Mutations in a minibinder against a DUF2007 domain-containing protein

The target is a DUF2007 domain-containing protein from Flavobacteriaceae.

Target sequence: MSEIREETVRIYTGPILMAEALVGRLEEIGIVPIVRDDQQNAIMFGSGSNYSDQIRVFVREDELVRAQPIADAFIAEIEE

Starting binder sequence: PSLPEIEASIAELREGLKEVFEMILEMLKFILKHGPETGEGKRVTGLLTRFVAAHRELRERVRELEAMQ

Predicted complex (target, then binder):
């Protein structure tokens, strides 16, 4: 691999369906985020609550200035 | 495959992406308004899950076609 190591920052944490929609919004401006589901500390198998979805969305460090306003506007549109 | 054919396929997929995203947005708003725990909220959540997966697959297909150029 001749690639320089990636520098990424987390821009969103929340339910998978919100995260995936945000990814789609960011893609419209050419940003392809990384989506991870690597946290399950508070989750019990079969105990069943939607708040257990804690999906993390990352963008490259140099994408943050463009991505943060998009994420903020998207969340405001849906929730507020 | 010719470059115009690849570009036409990409354009068609991007129209599909827009349509699927608009449905995702409306379903998210619906779920928030009605409550995810209601019967209608649960039904729409199931449908939303399928649309999110379809959107991801369409995005992957666009990337594959763009890499062919």

All structures and mutation effects described here are computed, not measured experimentally.

(1) Mutating binder Arg63 to Trp leaves predicted binding about the same. In the second helix, a salt bridge to target Glu27 gives way to ring packing against that glutamate. Binder His55 gains contact with target Glu28, while binder Val52 loses target Leu17 and Glu20. The salt bridge appears dispensable, but the starting design is kept.

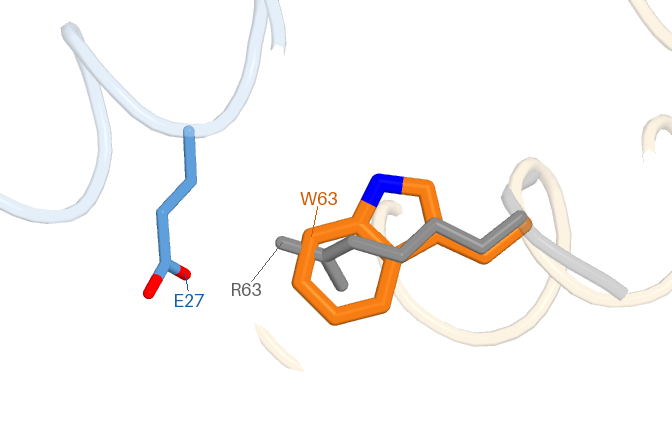
Binder Arg63 (gray) to Trp (orange) beside target Glu27 (blue), with the old binder superimposed on the new pose. In every panel, a dashed line is a polar contact in that particular model; the text follows the consensus of the predictions, so the two can differ.

(2) Binder Val52 to Gly is predicted to impair binding severely and is not kept. The valine, in the second helix, rests against target Leu17 and Glu20, whereas the mutant cannot be placed reliably on the target. Glycine removes the packing side chain and may also destabilize the helix.

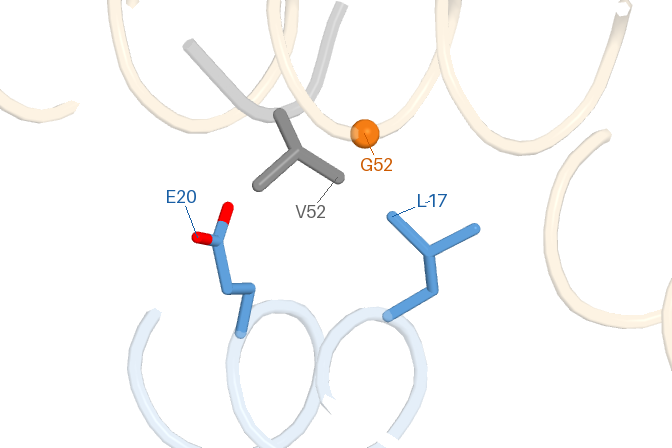
Binder Val52 to Gly, with target Leu17 and Glu20.

(3) With binder Lys29 changed to His, the design ranks worse. The lysine, in the first helix, lies against target Glu77 and Ile78 and forms a salt bridge with the glutamate. Histidine instead hydrogen-bonds to the backbone of target Ile78 and touches Glu80, and binder Leu32 loses target Glu79. The shorter, mostly neutral side chain probably cannot make up for the lost charge pair. Lys29 stays.

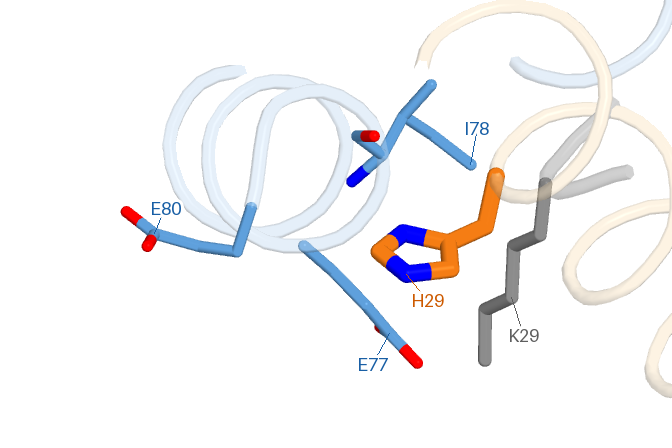
Binder Lys29 to His, with target Glu77, Ile78 and Glu80.

(4) Combining binder Phe21 to Trp with Arg59 to Lys gives a large predicted loss. Originally, the phenylalanine sits against target Ala21 and Arg25, and the arginine forms salt bridges with target Glu20 and Glu27. The mutant has no dependable binding model. A bulkier ring or a shorter cation could be responsible, and neither is retained.

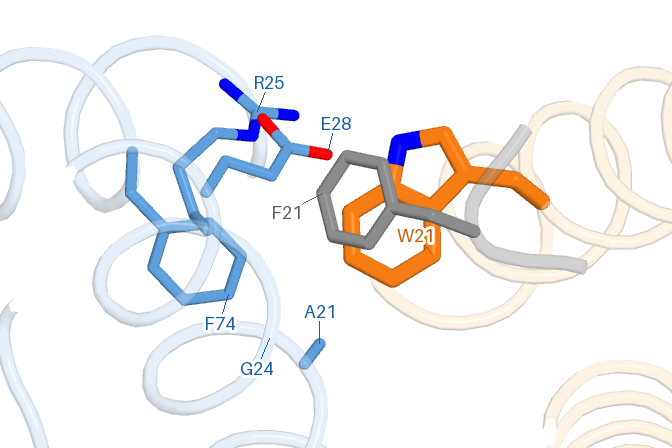
Binder Phe21 to Trp, with target Ala21, Gly24, Arg25, Glu28 and Phe74.

(5) Binder Thr49 to Phe ranks about level with the starting design. Threonine, in the second helix, only grazes target Leu17, while phenylalanine packs against both Ile16 and Leu17 of the target. The added hydrophobic contact brings no evident benefit, so Thr49 remains.

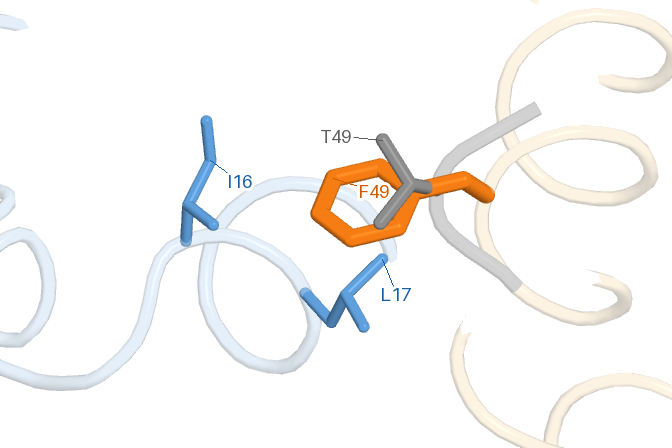
Binder Thr49 to Phe, with target Ile16 and Leu17.

(6) Binder Leu25 to Ile is predicted to improve binding and gives the best design so far. This first-helix position keeps its contacts with target Phe74 and Ile78 and adds Glu77, although binder Lys29 loses its salt bridge to that glutamate. The beta-branched side chain may fit this target helix more closely.

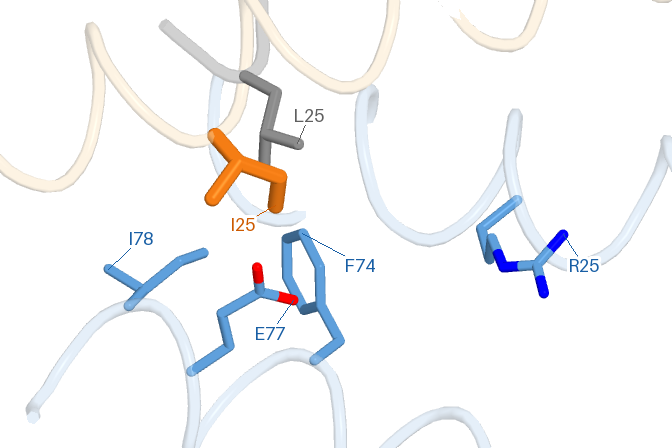
Binder Leu25 to Ile, with target Arg25, Phe74, Glu77 and Ile78.

(7) Adding binder Thr49 to Ile and His55 to Trp to the Ile25 design sharply decreases predicted affinity, and both are dropped. Isoleucine packs against target Leu17. In the same helix, tryptophan keeps the histidine's contact with target Gly24 but loses its packing and hydrogen bond with target Glu28. That loss is a plausible cause, though other contacts also shift and neither mutation is tested alone.

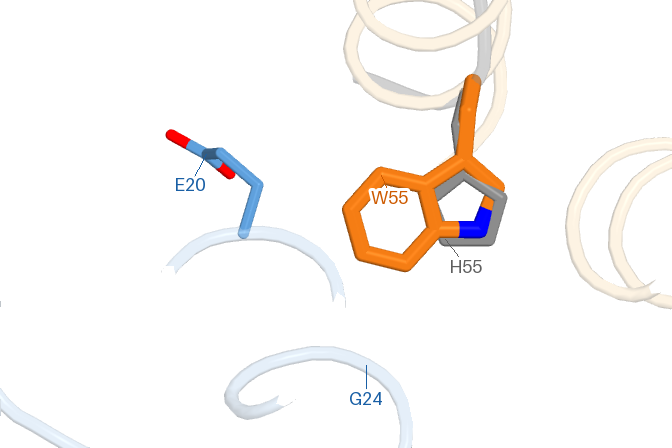
Binder His55 to Trp, with target Glu20 and Gly24 and the old binder superimposed on the new pose.

(8) The mutant carrying binder Leu17 to Asn and Lys29 to Tyr ranks far worse and is set aside. In the best design so far, the leucine only brushes target Glu28, while the lysine contacts target Ile78 and now forms a salt bridge with Glu80. The mutant's placement is uncertain. Removing the positive charge may contribute, as may asparagine's low helix propensity.

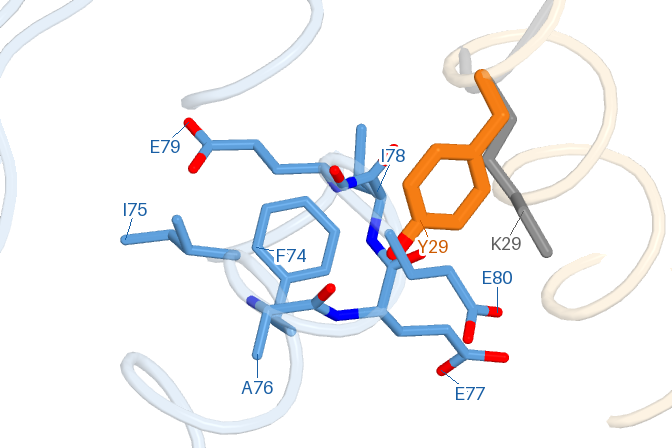
Binder Lys29 to Tyr, superimposed on the earlier design's pose, with target residues Phe74 through Glu80.

(9) Together, binder Leu17 to Ile and Leu28 to Ile yield a predicted gain, and both are carried forward. Their partners are unchanged: binder residue 17 skims target Glu28, and residue 28 sits against the hydrophobic target residues Met18, Phe74 and Ile78. Binder Leu32 gains target Met18, while some packing elsewhere is lost. The contacts do not clearly explain the gain or assign it to either mutation.

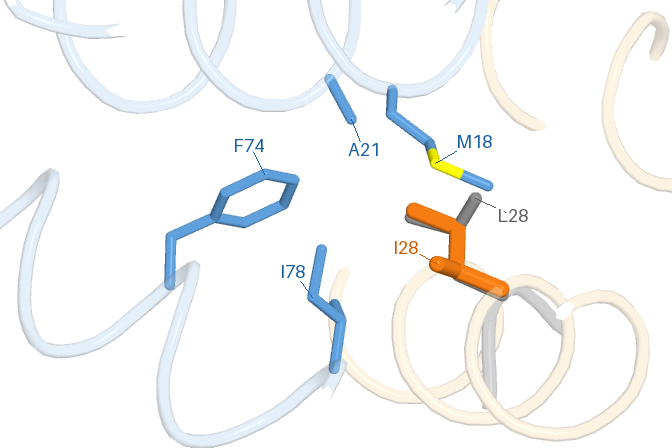
Binder Leu28 to Ile, with target Met18, Ala21, Phe74 and Ile78.

(10) Predicted affinity decreases when binder Phe21 is mutated to Met. Methionine still reaches target Ala21 and Arg25, but trades target Phe74 for Gly24. Binder His55 also loses its hydrogen bond to target Glu28, despite added packing elsewhere on the second helix. The rigid phenyl ring probably spans the two target helices better, and it is retained.

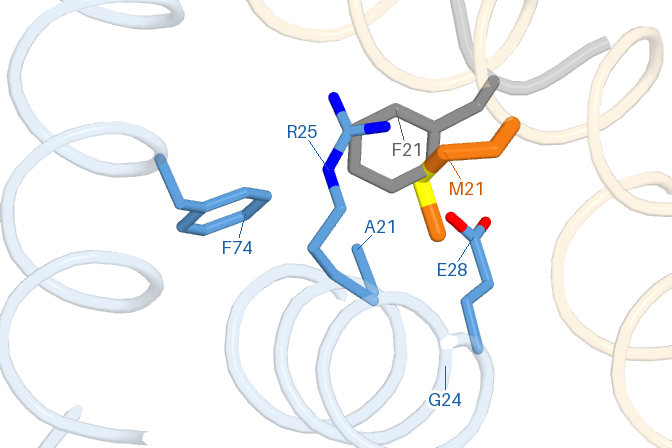
Binder Phe21 to Met, with target Ala21, Gly24, Arg25, Glu28 and Phe74.

(11) The binder Leu48 to Val mutant is predicted to bind far worse. Leucine, in the second helix, covers target Leu17, and with valine no reliable arrangement of the complex emerges. Valine is shorter and less favorable in helices, so hydrophobicity alone seems insufficient here. Leu48 is kept.

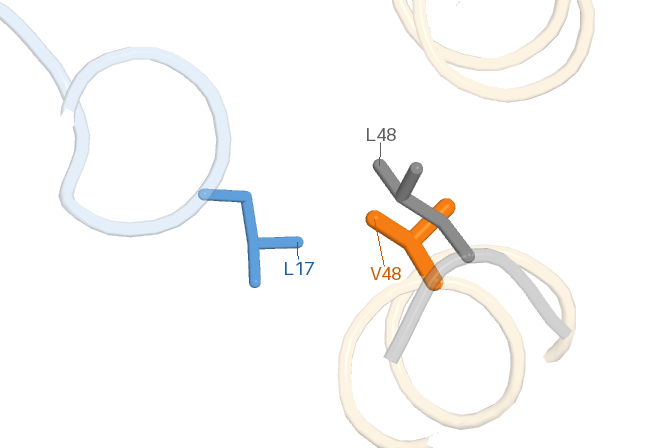
Binder Leu48 to Val, with target Leu17.

(12) Binder Ile25 to Tyr, paired with Thr49 to Lys, is predicted to impair binding greatly, and neither is adopted. Tyrosine keeps target Phe74 and Glu77 and adds Ile78, while lysine touches target Leu17 as threonine does. The salt bridge from binder Lys29 moves from target Glu80 to Glu77. These contacts offer no clear explanation, although an oversized ring or a charge beside a hydrophobic residue could be costly.

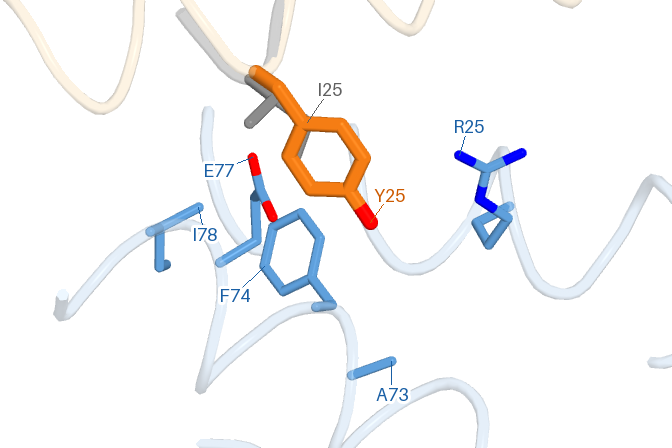
Binder Ile25 to Tyr, with target Arg25, Ala73, Phe74, Glu77 and Ile78.

(13) Binder Ser9 to Ala is essentially neutral for predicted binding. Neither side chain, early in the first helix, makes lasting contact with the target. A salt bridge appears between binder Arg63 and target Glu27 without apparent benefit, and the best design so far stands.

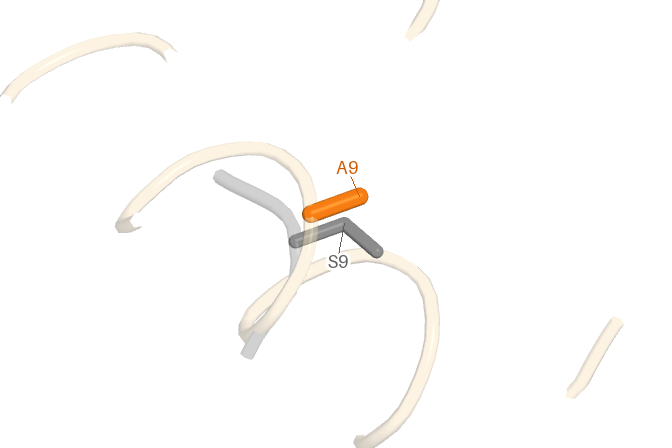
Binder Ser9 to Ala, with no target residue near enough to show.

(14) Changing binder Thr49 to Asp causes a large predicted loss and is rejected. Threonine lies against target Leu17, but aspartate holds no stable contact, and the binder adopts a different pose. Since phenylalanine is tolerated here in the starting design, the likely problem is negative charge beside a hydrophobic surface rather than size.

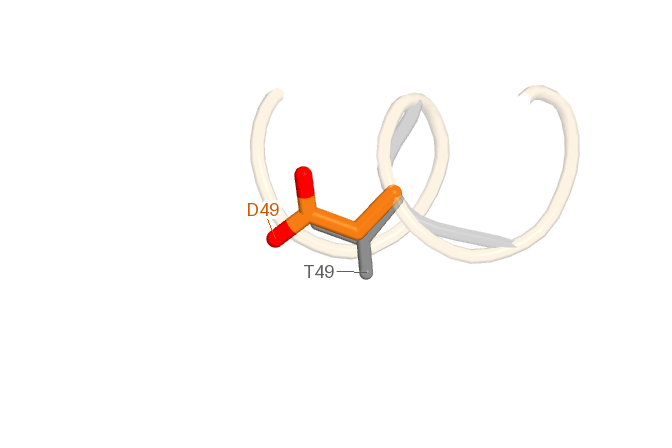
Binder Thr49 to Asp, with the old binder superimposed on the new pose and no target residue near enough to show.

(15) Predicted affinity increases with binder Val52 to Leu, making this mutant the best design so far. By this stage valine makes only glancing contact with target Leu17 and Glu20. Leucine packs against both and reaches target Ala21, and binder Ile17 settles against target Glu28. Taken with the glycine result, this suggests a space that a longer aliphatic side chain fills better.

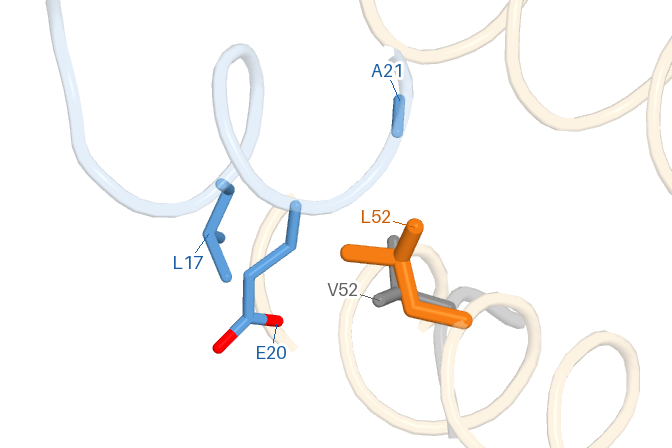
Binder Val52 to Leu, with target Leu17, Glu20 and Ala21.

(16) Binder Ile17 to Tyr with Phe21 to Glu ranks far worse and is discarded. Tyrosine preserves the contact with target Glu28. Glutamate forms a salt bridge with target Arg25, but gives up target Ala21 and Phe74 and brings its negative charge near target Glu28. Binder His55 also loses its packing against target Gly24 and Glu28. Lost packing and repulsion probably outweigh the new charge pair, though tyrosine may contribute.

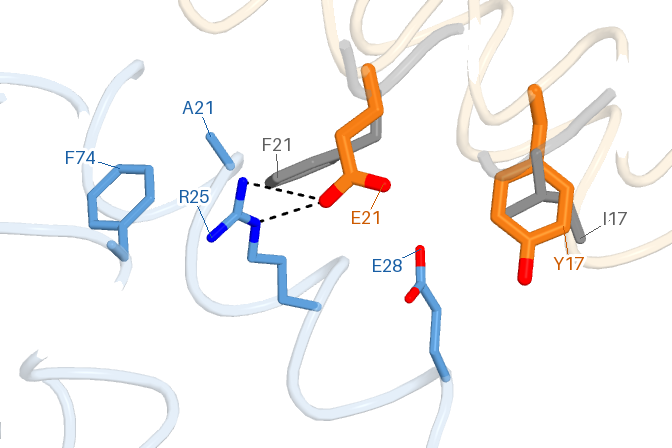
Binder Phe21 to Glu and Ile17 to Tyr, with target Ala21, Arg25, Glu28 and Phe74.

(17) Mutating binder Leu32 to Ala has little effect on predicted affinity. Late in the first helix, leucine contacts target Met18 and Ile78, whereas alanine maintains neither contact. Binder His55 also loses packing against target Glu28. The leucine's contacts thus seem peripheral, but the mutation offers no advantage and is not kept.

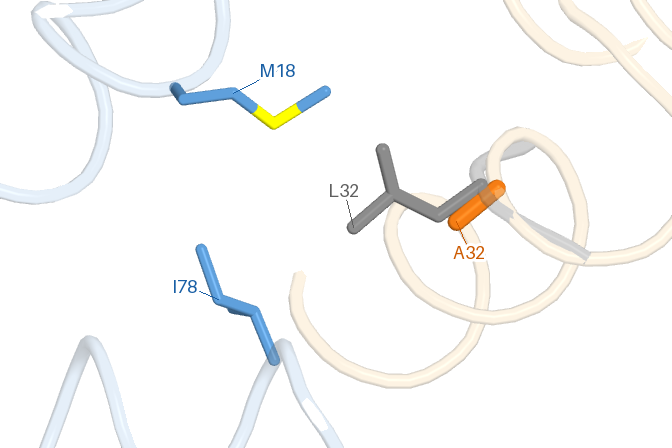
Binder Leu32 to Ala, with target Met18 and Ile78.

The best design overall is mutant 15, which carries binder Leu17 to Ile, Leu25 to Ile, Leu28 to Ile and Val52 to Leu. It is predicted to bind far better than the starting design, and its interface is modelled with confidence.

Final binder sequence: PSLPEIEASIAELREGIKEVFEMIIEMIKFILKHGPETGEGKRVTGLLTRFLAAHRELRERVRELEAMQ

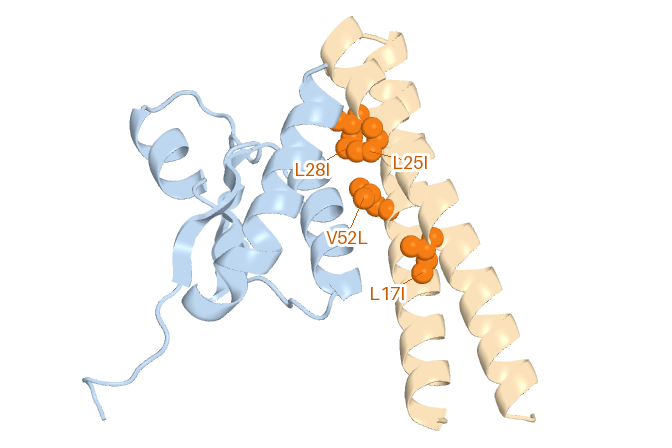
The final complex, with the target in pale blue, the binder in pale orange and side chains that differ from the start as orange spheres.

Against this target, the predictions favor closely fitted hydrophobic side chains on two binder helices. On the first, Phe21 spans target Ala21, Arg25 and Phe74, while binder Ile25 and Ile28 cover the patch formed by target Met18, Phe74, Glu77 and Ile78. Binder Ile17 and Ile28 are supported only as a pair. On the second helix, leucines are preferred at positions 48 and 52, around target Leu17. Polar contacts border this core: binder Lys29 pairs with target Glu80, binder His55 with target Glu28, and binder Arg59 with target Glu27, although only the lysine is tested alone.

The predictions disfavor shortening binder residues 48 or 52, replacing Phe21, removing the charge at position 29 and placing aspartate at position 49. Large aromatics at binder positions 21, 25 and 55 also fare poorly, but only double mutants test them. Binder positions 9, 32 and 63 tolerate the substitutions tried, and every predicted gain comes from exchanging aliphatic side chains for others of similar size.